Engineer: Which surface of the target, a cupin type-2 domain-containing protein from Pseudomonadota, does this 80-residue minibinder cover?

The target is: MTLAAQSEIQIDNDEVRVTEWRLAPGAATGPHRHGMDYVIVPVADAEMTIVAPDGTRSIAQLKTGQSYFRKAGVEHDVLNESTTEIVFLEVELKA

The starting binder is: GNSEDFDLSNFANLSDEELIDEFTRQLERVDPKLAEAVKELLKSMKSRKERIAFAASFEAAFKHDPEIALRILRGFRKAE

Predicted complex (target, then binder):
Amino acid sequence: MTLAAQSEIQIDNDEVRVTEWRLAPGAATGPHRHGMDYVIVPVADAEMTIVAPDGTRSIAQLKTGQSYFRKAGVEHDVLNESTTEIVFLEVELKA
Amino acid sequence: GNSEDFDLSNFANLSDEELIDEFTRQLERVDPKLAEAVKELLKSMKSRKERIAFAASFEAAFKHDPEIALRILRGFRKAE
């Protein structure tokens, strides 16, 4: 059984959209492409599995307080293959 | 261009007041007028989660392109 990532929009205006993401163990966002530049703000330390469109897998270590910026166009699936919940905020920049 | 490193990696354990003070102090070294505007915004917010979301995203954006950080500032101001 595939678990879906849970999301909750916290701010959405003409400049930014802020979304809280929660991935229980075994959950996934599903393949998606980012249409906006964005910042990831880890809320807890976590291990995130990233799957590229060609199927290549990599591990990203989320560290509380170590946010990062990415340009629009990133395409991937995000999975939680660990035993703890992944929680982060995503801040998207409206064009 | 990002001119100076400022780093929020250790802010997770700070109180709201300490977070506001430390983030503002670091930004003052880069742009004092902007630091004051950011300080006022951070003080007006009602939750730590919102403060962290702004501070972390502003920092990351500012290191990439200060114009993007200003867009983040405007977006959070509209939310208040």
């Amino acid at each position: 059984m595939t678990l879906a990532a849970q999301s909750e929009i916290q701010i959405d205006n003409d400049e930014v959209r802020v979304t809280e993401w929660r991935l229980a163990p075994g959950a996934a966002t599903g393949p998606h492409r980012h249409g906006m530049d964005y910042v990831i703000v880890p809320v807890a330390d976590a291990e995130m599995t990233i799957v590229a469109p060609d199927g290549t897998r990599s591990i990203a270590q989320l560290k509380t307080g170590q946010s990062y910026f990415r340009k629009a166009g990133v395409e991937h699936d995000v999975l939680n293959e660990s035993t703890t919940e992944i929680v982060f905020l995503e801040v998207e920049l409206k064009a | 261009g990002n001119s100076e490193d400022f780093d929020l990696s250790n802010f997770a354990n700070l109180s709201d007041e300490e977070l506001i003070d430390e983030f503002t102090r670091q930004l003052e070294r880069v742009d004092p007028k902007l630091a004051e505007a950011v300080k006022e915004l951070l003080k007006s917010m009602k939750s730590r989660k919102e403060r962290i979301a702004f501070a972390a995203s502003f920092e990351a954006a500012f290191k990439h392109d200060p114009e993007i950080a200003l867009r983040i500032l405007r977006g959070f101001r509209k939310a208040e």

Analyst: It covers a largely hydrophobic face of strands and the neighbouring loops, mainly with its third and fourth helices. All structures and outcomes here are computed, not measured, and each binding change reflects how a structure prediction rates the interface.

Engineer: The first step changes the binder's I to K at position 68. In helix 4, that isoleucine rests against the target's F69 and L93.

Analyst: Predicted binding is sharply reduced, and the model finds no reliable pose. Burying a charge against those nonpolar residues is probably costly, so isoleucine stays.

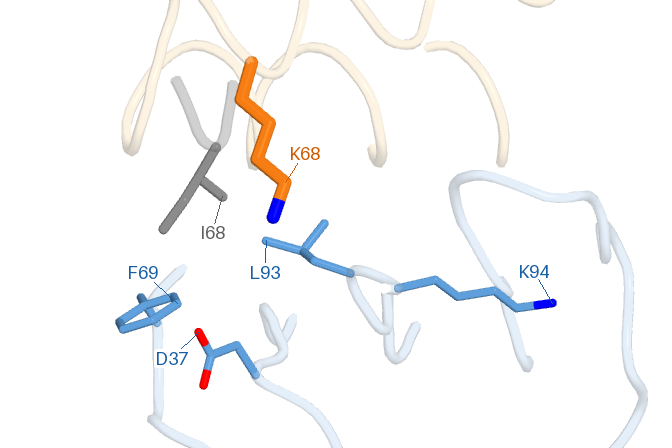
I to K at position 68 near the target's D37, F69, L93 and K94, with the old side chain gray, the new orange and target residues blue. Throughout, dashed lines are the polar contacts of just the one model drawn; a bond that most other predictions lack is treated as absent in the text.

Engineer: What about E to D at position 50 with A to I at position 56? Both are in helix 3, where E50 grazes the target's I11 and A56 meets its V41.

Analyst: The pair is predicted to bind worse, with uncertain placement. Isoleucine may crowd V41, but the two effects cannot be separated.

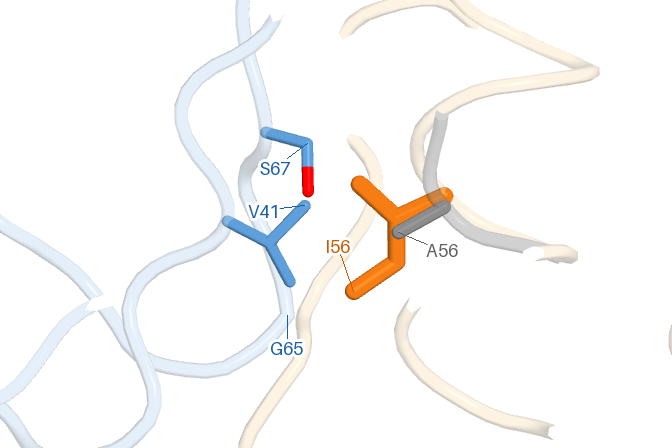
A to I at position 56, overlaid on the earlier pose, with target V41, G65 and S67.

Engineer: And A to L at position 79, where the end of helix 4 touches the target's I11?

Analyst: Predicted binding falls, and no dependable pose emerges. Leucine suits I11 chemically, so the difficulty may be its size.

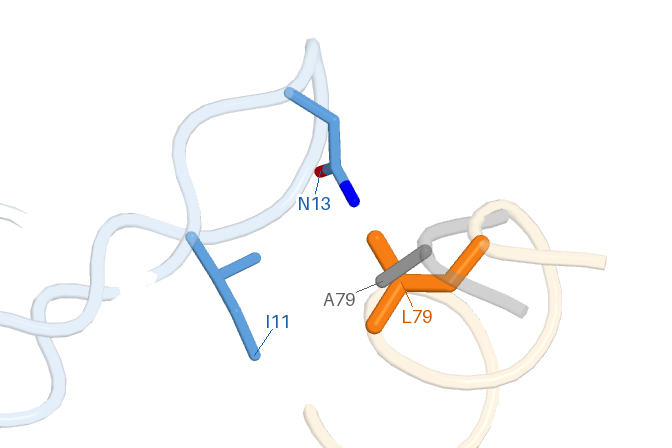
A to L at position 79, beside target I11 and N13.

Engineer: Next door is K to N at position 78. The lysine forms salt bridges with the target's D14 and E15.

Analyst: This too is predicted to bind worse, with the arrangement unresolved. A short, neutral amide probably cannot replace a positive charge at that acidic loop.

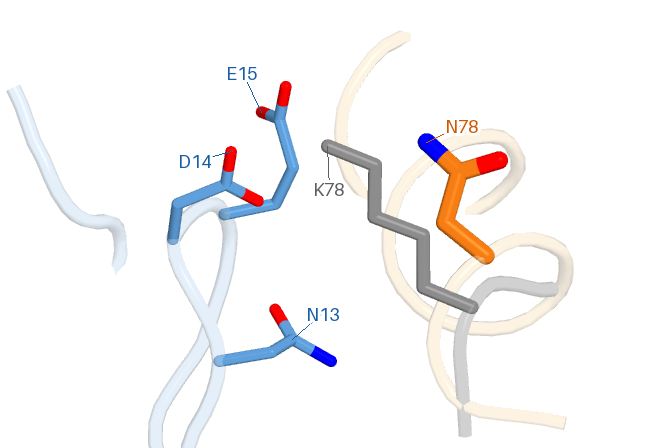
K to N at position 78, overlaid on the earlier pose, with target N13, D14 and E15.

Engineer: How about L to H at position 8, a loop residue that only brushes the target's G65?

Analyst: Predicted binding is reduced, and the pose is uncertain. So faint a contact does not explain the loss.

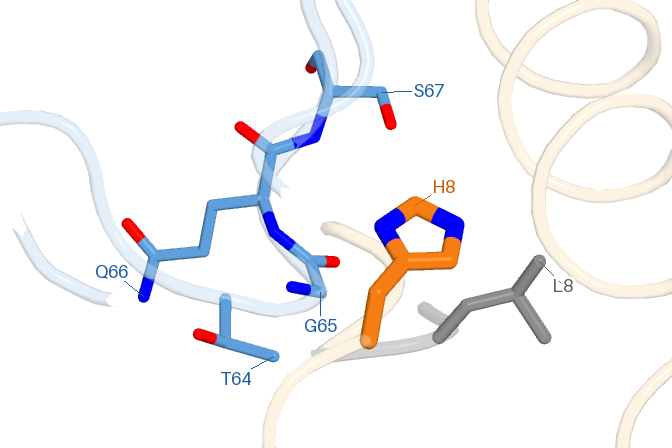
L to H at position 8, overlaid on the earlier pose, with target T64, G65, Q66 and S67.

Engineer: Take A to T at position 60 with R to E at position 71. A60 nestles against the target's V39, S67 and Y68, while R71 hydrogen-bonds to the backbone of its K94.

Analyst: Together they lower predicted binding and leave no trustworthy pose. Threonine could crowd its site, and glutamate cannot donate that hydrogen bond; either might be responsible.

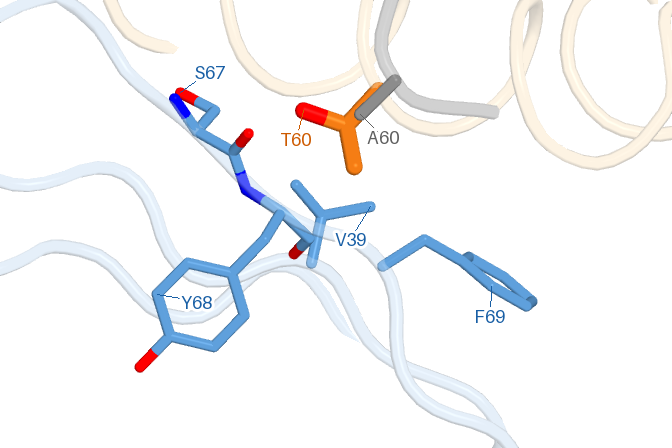
A to T at position 60, overlaid on the earlier pose, with target V39, S67, Y68 and F69.

Engineer: What if that backbone-binding arginine changes alone, R to Y at position 71?

Analyst: The variant is predicted to bind worse, without a settled placement. A rigid ring may be unable to reach the target's backbone as arginine does.

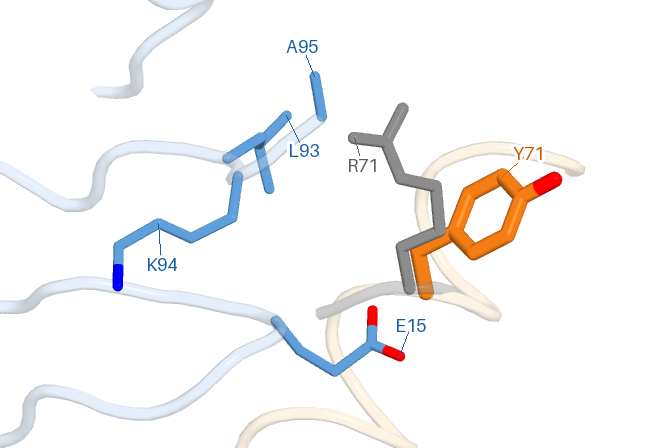
R to Y at position 71, overlaid on the earlier pose, with target E15, L93, K94 and A95.

Engineer: Then F to Y at position 76, whose ring lies on the target's I11 and V18?

Analyst: Predicted binding drops, and the pose is in doubt. The added hydroxyl plausibly lacks a partner among nonpolar side chains. The starting binder remains the best design so far.

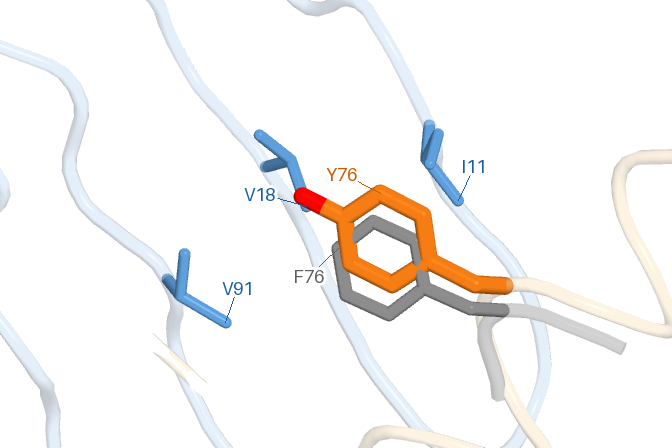
F to Y at position 76, with target I11, V18 and V91.

Engineer: In helix 3, what about K to Q at position 49? That lysine makes a salt bridge with the target's E20.

Analyst: Predicted binding is greatly improved, making this the best design so far. Glutamine hydrogen-bonds to the target's Q10 and E20 and leans on its L89. An amide can both donate and accept hydrogen bonds, which likely suits this mixed patch better than a charge.

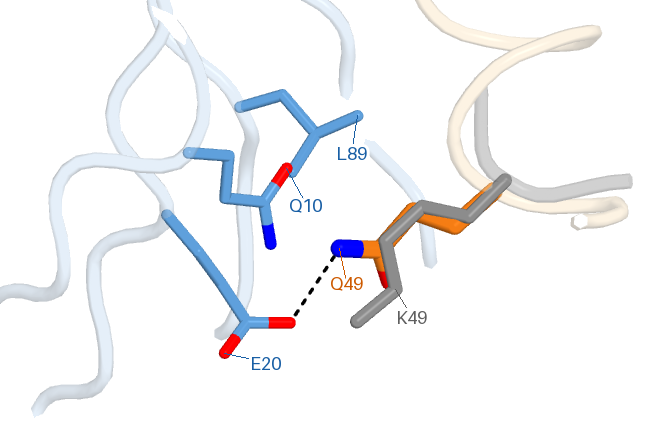
K to Q at position 49, with target Q10, E20 and L89.

Engineer: On that design comes R to N at position 71. The arginine now lies against the target's L93 as well as bonding to the K94 backbone.

Analyst: It is predicted to bind much worse, with no convincing pose. Asparagine is probably too short for either role, so arginine stays.

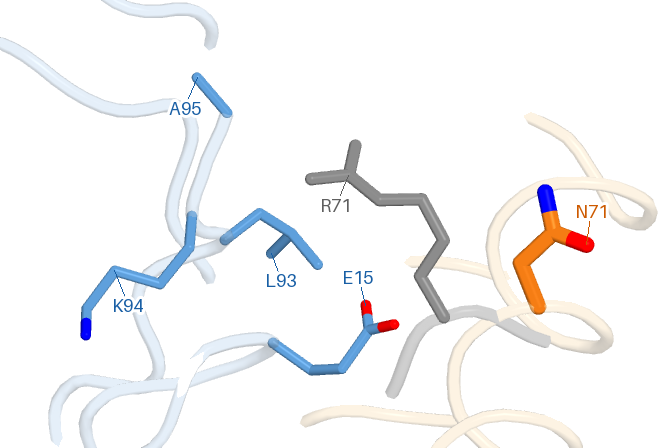
R to N at position 71, overlaid on the earlier pose, with target E15, L93, K94 and A95.

Engineer: Consider E to A at position 59 with H to E at position 64, both in helix 3. E59 has no lasting target contact, and H64 touches the target's F69.

Analyst: Predicted binding is improved, and both join Q49 in the best design so far. E64 still touches F69, A59 makes no stable contact, and the binder's F11 loses contact with the target's G65. These contacts do not explain the gain, and neither mutation can be credited alone.

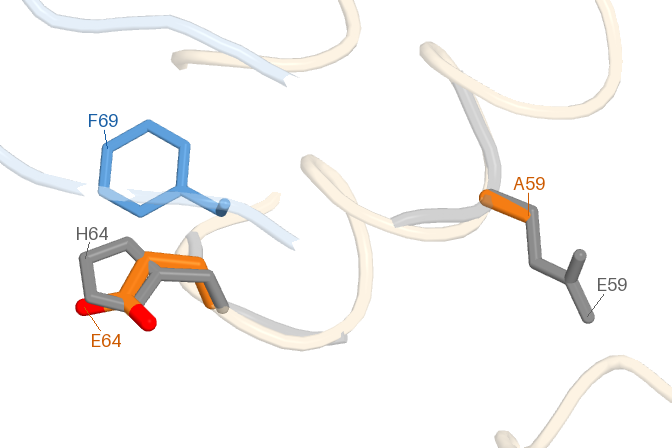
H to E at position 64 and E to A at position 59, with target F69.

Engineer: What about K to Y at position 78 with A to N at position 79? The old residues meet the target's D14 and E15, and its I11, respectively.

Analyst: Predicted binding is reduced. Tyrosine lies against N13 and D14 and hydrogen-bonds to D14, while asparagine still touches I11. The lysine's salt bridges vanish, and the binder's I68 leaves the target's L93. Losing the charge fits the earlier result at 78, though either mutation may contribute.

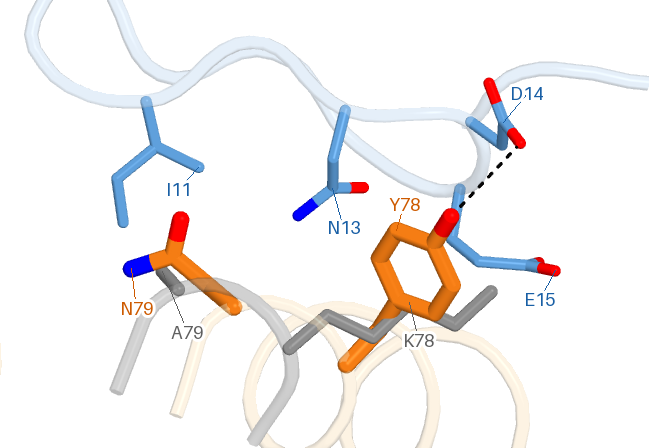
K to Y at position 78 and A to N at position 79, with target I11, N13, D14 and E15.

Engineer: And A to G at position 56, where the methyl group meets the target's V41?

Analyst: This is predicted to bind better and becomes the best design so far. Glycine only skims the target's V39, V41 and S67. Removing the methyl may let the helix settle more comfortably, consistent with the loss in the pair containing isoleucine here.

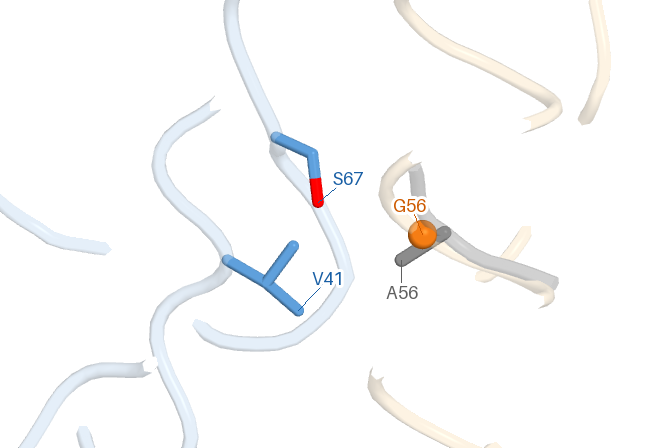
A to G at position 56, with target V41 and S67.

Engineer: Over in helix 1, L to M at position 19 replaces a residue with no persistent target contact.

Analyst: Predicted binding is essentially unchanged. Methionine also stays clear of the target, as one might expect for a conservative swap away from the interface. Leucine is kept.

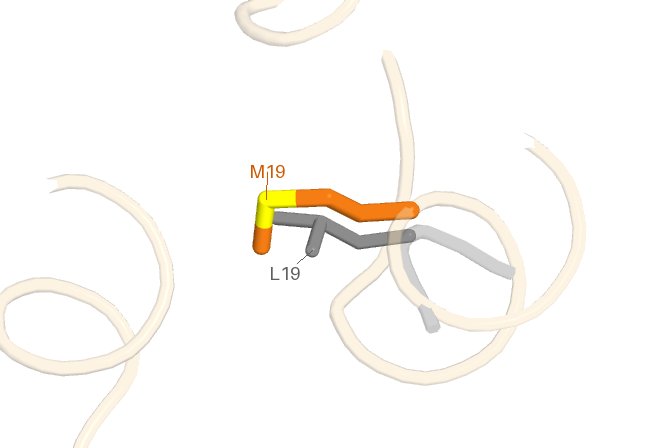
L to M at position 19, with no target residue near enough to draw.

Engineer: What about G to K at position 75? The glycine's backbone hydrogen-bonds to the target's N13.

Analyst: Predicted binding falls steeply. Lysine reaches the target's E15, V16 and L93, forming a salt bridge with E15 and a hydrogen bond to the K94 backbone, but the N13 bond goes. Elsewhere the binder gains contacts, including A53 with V18 and R71 with D37, while its Q49, A60 and I68 lose the target's L89, V39 and L93, respectively. The side chain apparently shifts the binder, and the new contacts do not compensate. Glycine stays.

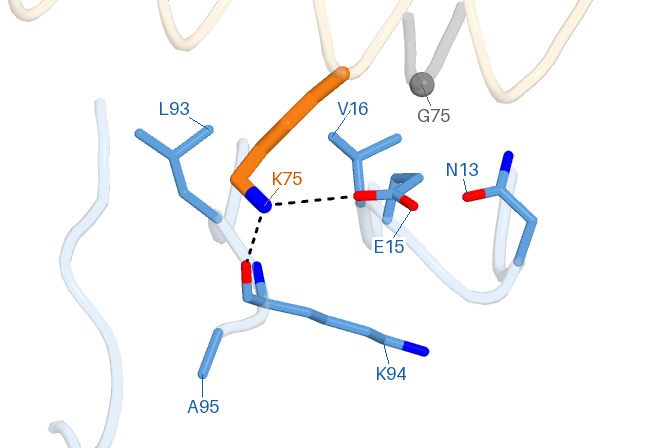
G to K at position 75, with target N13, E15, V16, L93, K94 and A95.

Engineer: And A to Y at position 60, against the target's V39, S67 and Y68?

Analyst: That is predicted to bind far worse, with no credible pose. The ring probably cannot fit where a methyl group sits.

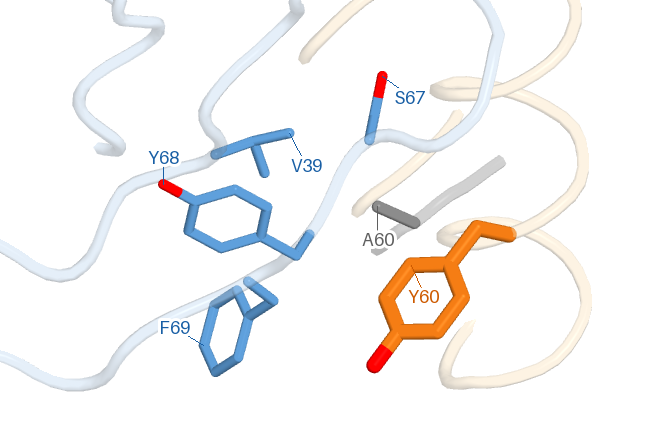
A to Y at position 60, with target V39, S67, Y68 and F69.

Engineer: Which design comes out best overall?

Analyst: The one carrying Q49, G56, A59 and E64. It is predicted to bind far better than the start, with a confidently modelled interface.

Its sequence is: GNSEDFDLSNFANLSDEELIDEFTRQLERVDPKLAEAVKELLKSMKSRQERIAFAGSFAAAFKEDPEIALRILRGFRKAE

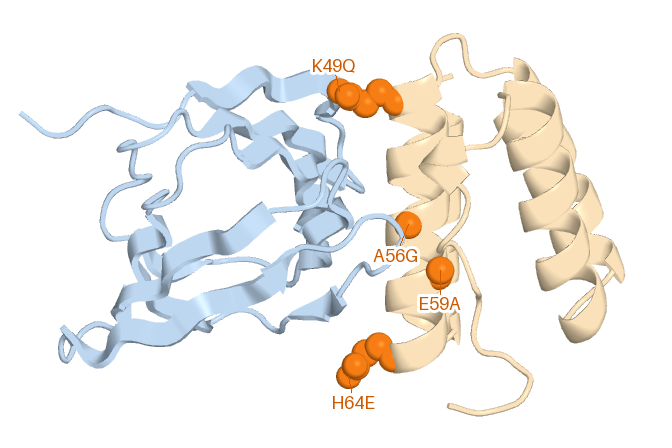
The final complex, with the target pale blue, the binder pale orange and side chains that differ from the start as orange spheres.

Engineer: So what does this target want from a binder?

Analyst: The predictions favor nonpolar side chains on its strands: the binder's I68 against F69 and L93, and F76 against I11, V18 and V91. Binder residues S57 and I72 also sit on this face, though neither is varied. Small residues are favored at close approaches, with glycine at 56 and 75 and alanine at 60 and 79.

For polar contacts, they favor glutamine at 49 for the target's Q10 and E20, arginine at 71 for its K94 backbone, and lysine at 78 for its D14 and E15, where the binder's unvaried R74 also pairs with E15. A59 and E64 are supported only together. They argue against burying charges or hydroxyls in the nonpolar patch, removing the positive charges at 71 and 78, and adding bulk where the helices lie close to the target.